User: The target is a CAP domain-containing protein from Chitinophagaceae: MKSFLLFFPLFLFIFPHTTVPNLNAEEPEPKPVNKKQLLQLVNQVRQKGCQCGDTYYPATTPLAWNAQLEQAALVHSNDMYANNYFSHASKDGSKAGKRIDRTGYSWKTYGENIAFGYRTEAEVVKGWVRSPGHCKNIMSKSFKEMGVARVGEYWTQVFATK

The starting binder is a nanobody: QVQLVESGGGSAQPGGSLRLSCAVSGSGYEIVFAGWFRQAPGKQRELVARIAAPNGYTNYADSVKGRFTISRDNGWNTVYLQSNSLKPEDSAVYYCNVAASAIGSPEPHQYWGQGTQVTVSS

Folding the sequences together gives this model.
């Protein structure tokens, strides 16, 4: 008698590997960031002061959102997404200052943070604050305005003052 | 400084498998992501797979979805590409790629290995 007791395949274990994300099926839709939440999160850090690695940065003035800085951020996040790179330099060699120029914003100073792989506004700000170099940009008293944009997994935060 | 060394390339039959490894060495950096690119003769280098450090999310080229799996150890000392159900069009030089920043710097850099050949019989 040939018993087939254990054609009980371990189906359960083979894989609901539905945990493996498939992130590549479609062209990403532009997702507007939550501007109010980003300003609140960044300005909470600025208004409290922050330890950025070994350096303490005291409280400073809040930033305002600027649509031209947001546009510069969007262009860069799009470029990184479309061309599969991660750098402050765009594919055409331009840096954040030139991208800001192209919006018509006349900057005296600027800064830029980029990030990859965060899902929410809270996560990306926490990630930047945890990073001493990005934290220094967030805490810089030289900046008065910012804009942020996300395309796919790419985040760009642009700071400036006129 | 980050250095990358690939291994595990070689020849396979159609339907076969290879496991590529990328040894990641160096200190004083934070990894942003790791990935695999490939380049066939006469073609541009293309993304195959990438894994993000903050959340572990993976991204795959359409041509390899369901066949290839990227992974890494907990310390990011080794990044893997499990390449199953291989096809002749998968034949290429495979490059490990890491994006990382020196601790204290907001400036990321991308690092590349020298590549490992994968050849699938036609």
């Amino acid at each position: 008698m040939k018993s087939f007791l254990l054609f009980f395949p371990l189906f359960l274990f083979i894989f609901p590997h539905t945990t493996v994300p498939n992130l590549n099926a479609e062209e990403p839709e532009p997702k507007p960031v939550n501007k109010k939440q980003l300003l609140q999160l960044v300005n909470q850090v600025r208004q409290k002061g922050c330890q950025c690695g070994d350096t303490y940065y005291p409280a400073t003035t809040p930033l305002a959102w600027n649509a031209q800085l947001e546009q510069a951020a969007l262009v860069h996040s799009n470029d990184m997404y479309a061309n599969n790179y991660f750098s402050h330099a765009s594919k055409d060699g331009s840096k954040a200052g030139k991208r800001i120029d192209r919006t018509g914003y006349s900057w005296k100073t600027y800064g830029e943070n980029i990030a990859f792989g965060y899902r929410t506004e809270a996560e990306v700000v926490k990630g930047w604050v945890r990073s001493p170099g990005h934290c220094k940009n967030i805490m810089s008293k030289s900046f008065k305005e910012m804009g942020v944009a996300r395309v796919g997994e790419y985040w760009t935060q642009v700071f400036a003052t006129k | 400084q980050v250095q990358l060394v690939e291994s595990g390339g070689g020849s396979a039959q159609p339907g076969g498998s290879l496991r590529l490894s990328c040894a990641v060495s160096g200190s004083g950096y934070e990894i942003v992501f790791a990935g695999w690119f490939r380049q066939a003769p006469g073609k541009q280098r293309e993304l195959v797979a990438r894994i993000a450090a903050p959340n572990g999310y993976t991204n795959y080229a359409d041509s390899v979805k369901g066949r290839f799996t990227i992974s890494r150890d907990n310390g990011w000392n080794t990044v893997y590409l499990q390449s199953n159900s291989l096809k002749p069009e998968d034949s290429a030089v495979y490059y490990c790629n890491v994006a990382a920043s020196a601790i204290g710097s907001p400036e990321p850099h991308q690092y590349w290995g020298q590549g490992t050949q994968v050849t699938v019989s036609s």

Where is the site?

Expert: It spans the target's loop residues Asn84 to His88, Gly117 to Arg119 and Glu153, strand residues including Ile114, Phe116 and Tyr154, and a helix bearing Pro132 to His134. Numbering is sequential along each chain, with no antibody scheme. All structures and outcomes here are predicted, and none is measured.

User: The first step is Gly104→Leu in the binder's CDR3, where glycine grazes the target's Pro132 and Gly133. Is the variant predicted to out-bind the starting design?

Expert: No, it falls short. Leucine rests against Pro132, but the binder shifts. This turn may need glycine's small size or flexibility.

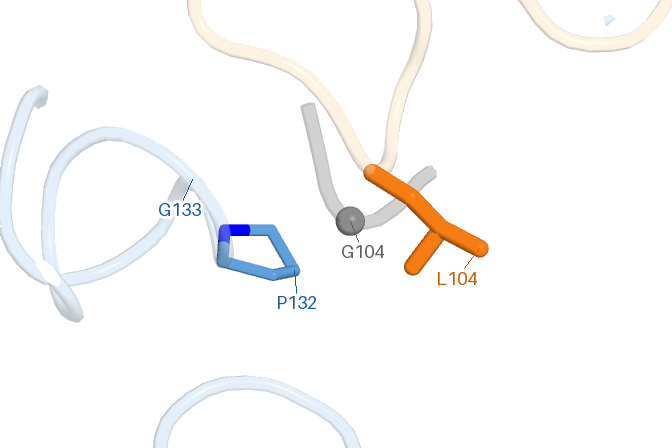
Gly104→Leu near Pro132 and Gly133, with the old side chain gray, the new one orange and target residues blue. Only one of the repeated predictions is pictured each time, with dashes for its possible hydrogen bonds; the text counts only contacts that most of the models share.

User: The binder's Asn55, in CDR2, hydrogen-bonds to the target's Gly117 backbone. Is Asn55→Asp a predicted improvement or regression?

Expert: A regression. Aspartate forms a salt bridge with the target's Arg119, but loses the backbone bond and sits near the target's negative Glu153. Those costs probably outweigh the new pairing.

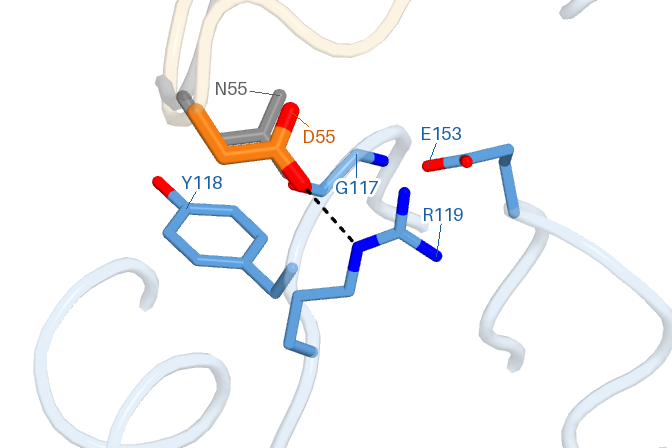
Asn55→Asp with the target's Gly117, Tyr118, Arg119 and Glu153.

User: Glu107→Asp shortens a CDR3 residue that only brushes the target's His88. Where does it land in the predictions?

Expert: On par, so the starting design remains the current lead. Aspartate keeps the charge and the faint contact. The binder shifts and its Tyr57 loses a hydrogen bond to the target's Arg119, apparently at little net cost.

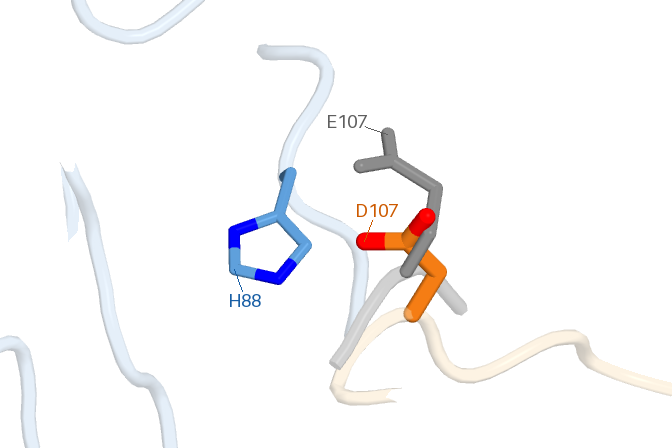
Glu107→Asp beside the target's His88.

User: Gln110, in CDR3, hydrogen-bonds to the target's Phe86 backbone. Can Gln110→Arg beat the current lead's predicted binding?

Expert: No, it falls far short, and no reliable binding arrangement emerges. Arginine's length or positive charge may be unsuitable so close to that loop.

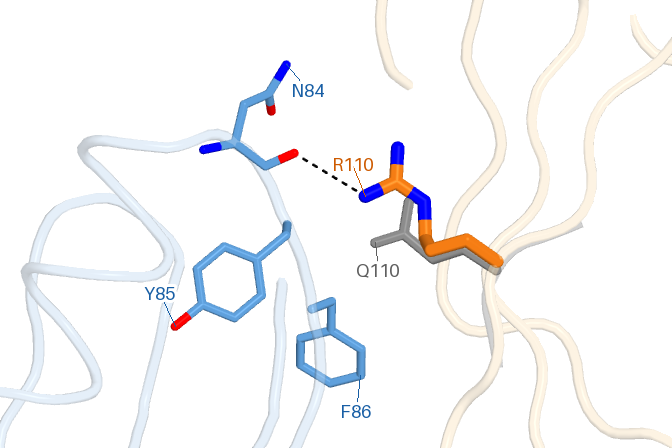
Gln110→Arg with the target's Asn84, Tyr85 and Phe86.

User: Phe33→Ile comes with Ser105→Asp. CDR1's Phe33 lies against the target's Phe86 and Phe116, while CDR3's Ser105 skims its Gly133. Does the pair improve predicted binding or set it back?

Expert: It is a large setback. Both new residues keep the same partners, but the binder moves. Losing the aromatic ring or adding a charge beside the helix could be responsible; this step cannot separate them.

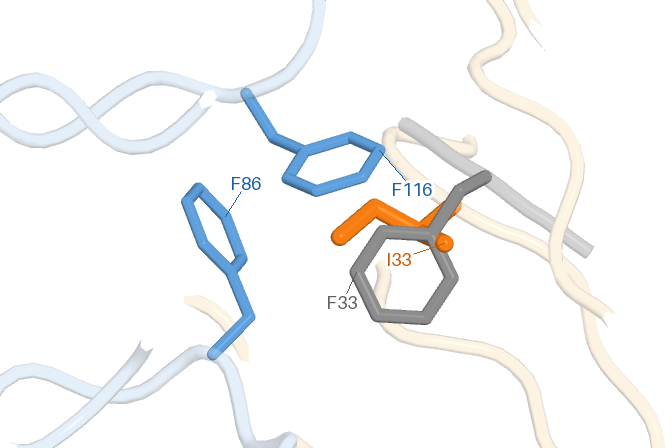
Phe33→Ile with the target's Phe86 and Phe116.

User: Phe33→Ala, alone, trims that ring between the target's two phenylalanines to a methyl group. Where is it predicted to land?

Expert: Far below the current lead, without a dependable placement on the target. Alanine presumably leaves a gap in the aromatic cluster.

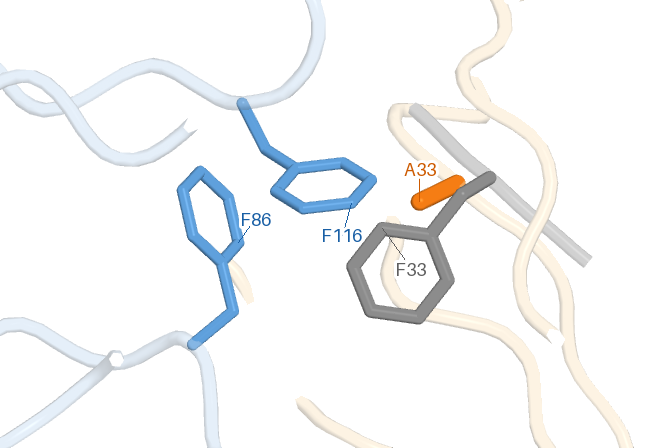
Phe33→Ala with the target's Phe86 and Phe116.

User: CDR2's Tyr57 leans on the target's Arg119 and hydrogen-bonds to it. Is Tyr57→Asn expected to out-bind the current lead?

Expert: Yes, and it becomes the current lead. Asparagine keeps the hydrogen bond without the ring. The binder resettles, its Asn59 bonding to the target's Glu153 and its Phe37 meeting the target's Val20. A smaller polar residue may allow a better fit along this charged edge.

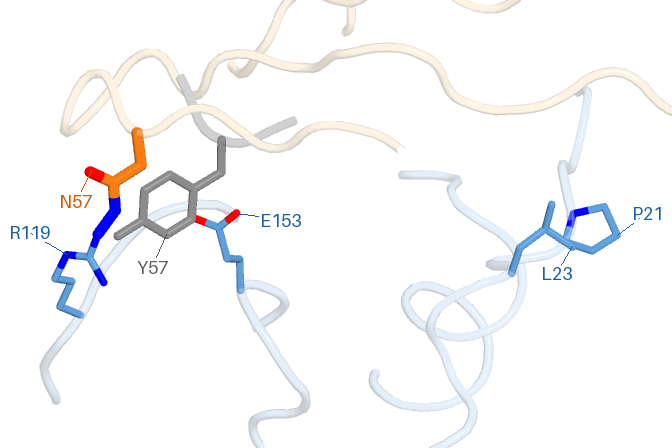
Tyr57→Asn with the target's Pro21, Leu23, Arg119 and Glu153.

User: Ser105→Gly removes a CDR3 side chain in slight contact with the target's Gly133. In predicted binding, is that an improvement or a regression?

Expert: A large regression. The slight contact persists, but the binder shifts, losing the Val20 contact and its Gln110 bond to the target's Phe86. Serine may help hold CDR3 in shape.

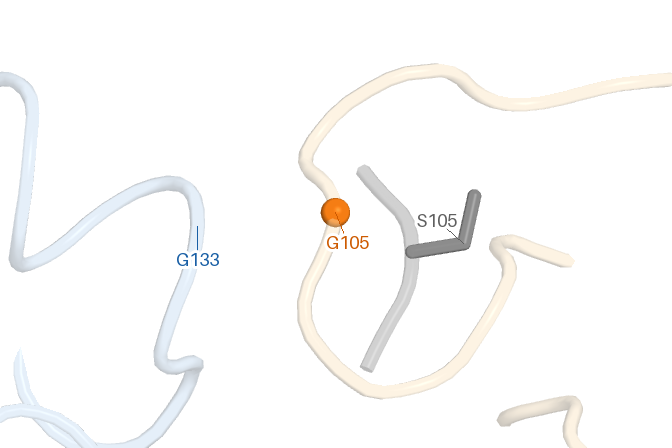
Ser105→Gly beside the target's Gly133.

User: The binder's Gln110 now rests against the target's Tyr85 as well as bonding to the Phe86 backbone. Where do the predictions put Gln110→Glu?

Expert: Above the current lead, which it replaces. Glutamate keeps both interactions, while the binder's Phe37 leaves the target's Val20. The contacts don't explain the gain, though a carboxylate may accept the backbone hydrogen bond more strongly. That would also fit arginine's poor showing.

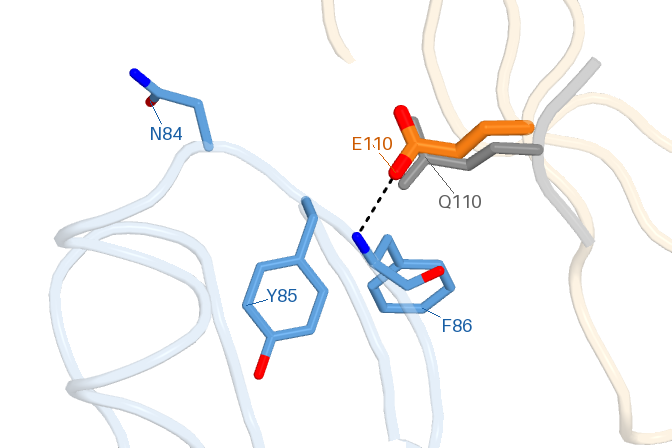
Gln110→Glu with the target's Asn84, Tyr85 and Phe86.

User: Glu30→Arg is paired with Pro108→Val. CDR1's Glu30 just reaches the target's Arg130, and CDR3's Pro108 nestles against its Phe86 and Ile114. Can the pair bind better in the model?

Expert: No, it falls far short. Arg30 grazes the target's Arg130 and Ser131, valine trades Ile114 for Ser87, and the binder's Pro106 loses the target's His134. A reshaped CDR3 or neighbouring positive charges could each contribute.

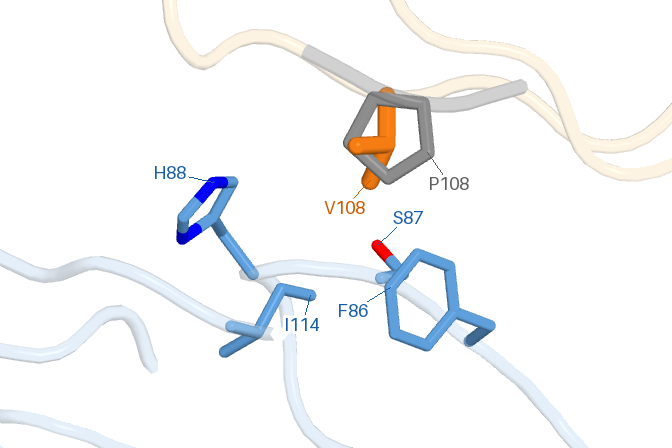
Pro108→Val with the target's Phe86, Ser87, His88 and Ile114.

User: Glu107→Pro returns to the binder residue that brushes the target's His88. Is it a predicted gain or loss?

Expert: A large loss. Proline makes no lasting contact, and the binder's Pro106 again leaves the target's His134. Since aspartate is tolerated, the likely trouble is losing the charge or stiffening the loop with three consecutive prolines.

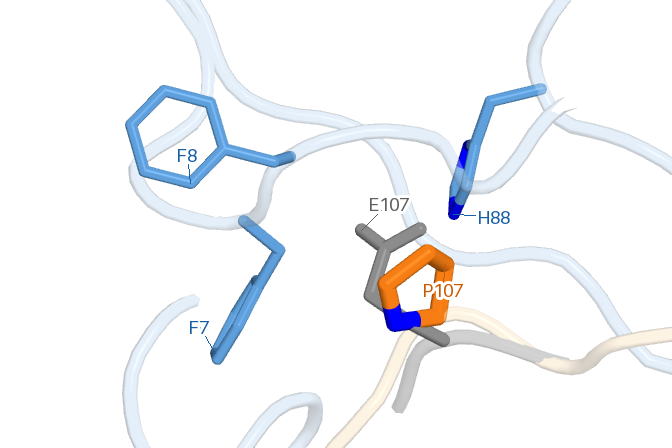
Glu107→Pro with the target's Phe7, Phe8 and His88, the old binder overlaid on the new pose.

User: Arg50→Gly and Ala52→Asn come together in CDR2. Both old residues touch the target's Phe116, and Arg50 also hydrogen-bonds to its Tyr154 and Asn84 backbone. Where is this variant predicted to land?

Expert: Far below the current lead, with no trustworthy arrangement of the complex. Glycine cannot replace arginine's bonds, and asparagine might crowd Phe116, but neither edit is isolated here.

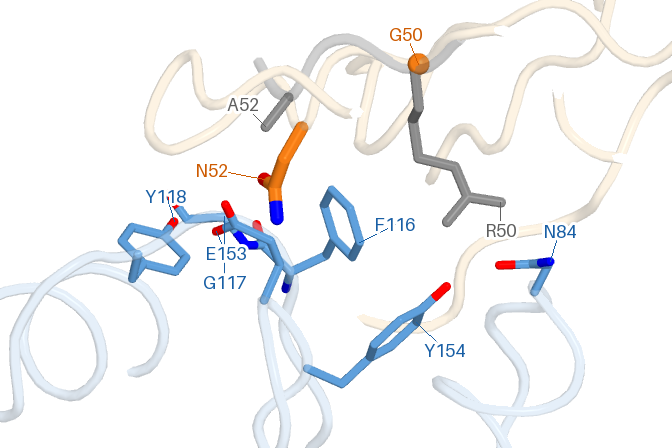
Arg50→Gly and Ala52→Asn overlaid on the earlier design's pose, with the target's Asn84, Phe116, Gly117, Tyr118, Glu153 and Tyr154.

User: Phe33→Gly removes the binder side chain touching the target's Phe86 and Phe116. Can it out-bind the current lead in the predictions?

Expert: No, it falls far short. Glycine holds no consistent contact and the binder shifts, although its Asn57 finds the target's Gly117 backbone. As with alanine, the missing hydrophobic bulk is the likely cause.

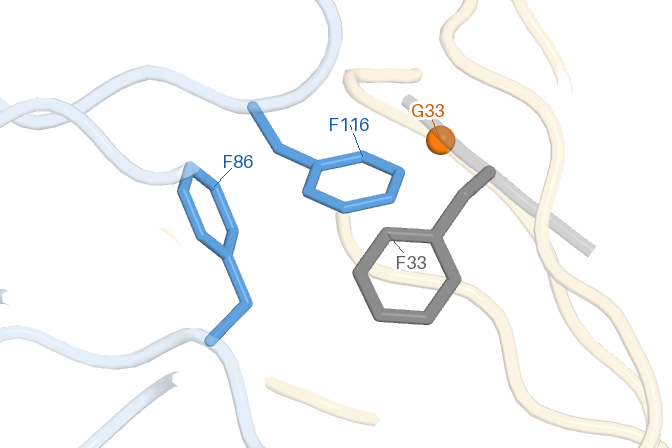
Phe33→Gly with the target's Phe86 and Phe116.

User: Pro54→Ile accompanies Pro106→Asn. CDR2's Pro54 lies against the target's Gly117 and Tyr118, and CDR3's Pro106 against its Gly133 and His134. Is this a predicted improvement or regression?

Expert: An improvement, and both edits enter the current lead. Each keeps those partners. Asn106's backbone also hydrogen-bonds to the target's His88, as proline's does in the starting design, and the binder's Gly104 gains a backbone-to-backbone bond with the target's Gly133. Isoleucine may cover Tyr118 better, or asparagine may let CDR3 settle against the helix; the credit cannot be divided.

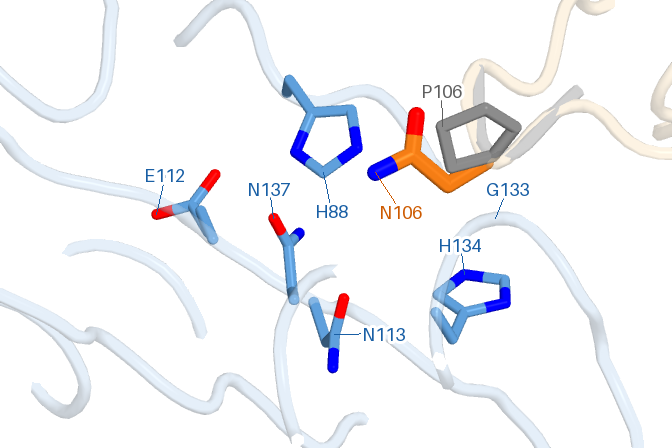
Pro106→Asn with the target's His88, Glu112, Asn113, Gly133, His134 and Asn137, the old binder overlaid on the new pose.

User: Arg50→Gly, alone, removes the binder side chain linking the target's Asn84, Phe116 and Tyr154. Where does its predicted binding land?

Expert: Far below the current lead, and the model finds no convincing placement. This edit is damaging by itself, probably because arginine ties together separate parts of the site. The effect of Ala52→Asn remains unknown.

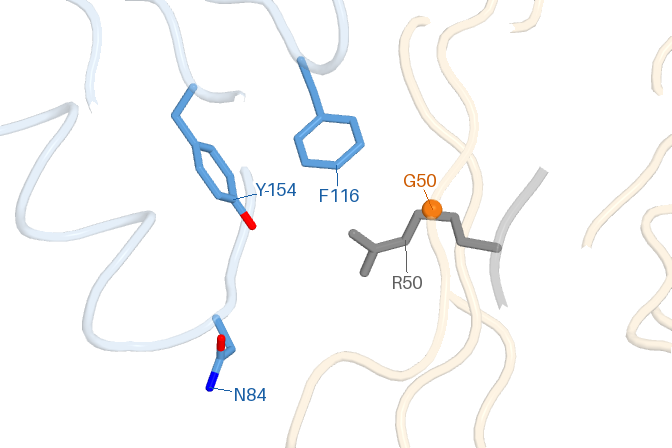
Arg50→Gly with the target's Asn84, Phe116 and Tyr154.

User: Which design is best overall?

Expert: The one carrying Pro54→Ile, Tyr57→Asn, Pro106→Asn and Gln110→Glu. It is predicted to bind far better than the starting design, with a confidently modelled interface: QVQLVESGGGSAQPGGSLRLSCAVSGSGYEIVFAGWFRQAPGKQRELVARIAAINGNTNYADSVKGRFTISRDNGWNTVYLQSNSLKPEDSAVYYCNVAASAIGSNEPHEYWGQGTQVTVSS

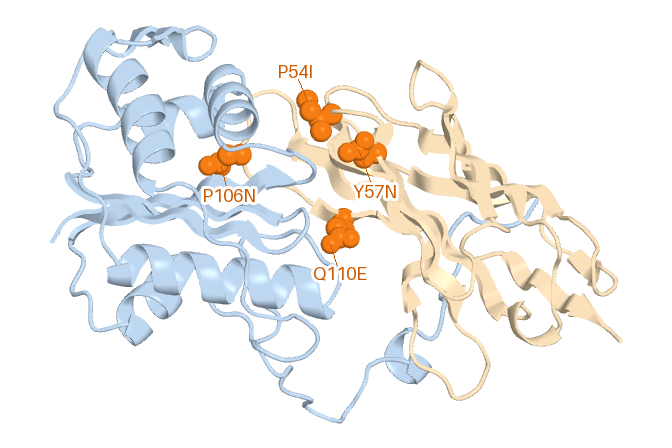
The final complex, with the target pale blue, the binder pale orange and side chains that differ from the start as orange spheres.

User: What does this target want from a binder?

Expert: The predictions favor hydrophobic cover over the target's Phe86 and Phe116, supplied by the binder's Phe33 with Val32, Ala52 and Pro108. Beside that cluster, they favor the binder's Arg50, long enough to lie across the target's Phe116 while bonding to Asn84 and Tyr154.

Around this core, they favor glutamate at binder position 110 for the target's Phe86 backbone, and neutral asparagines at 55, 57 and 59 along the edge formed by its Gly117, Arg119 and Glu153. The binder's Ile54, against the target's Tyr118, and Asn106, against its helix, are supported only as a pair. CDR3 does best keeping Gly104 and Ser105, with either acidic residue at 107.

The predictions argue against stripping the side chain from binder positions 33, 50 or 105, and against aspartate at 55, leucine at 104, proline at 107 or arginine at 110.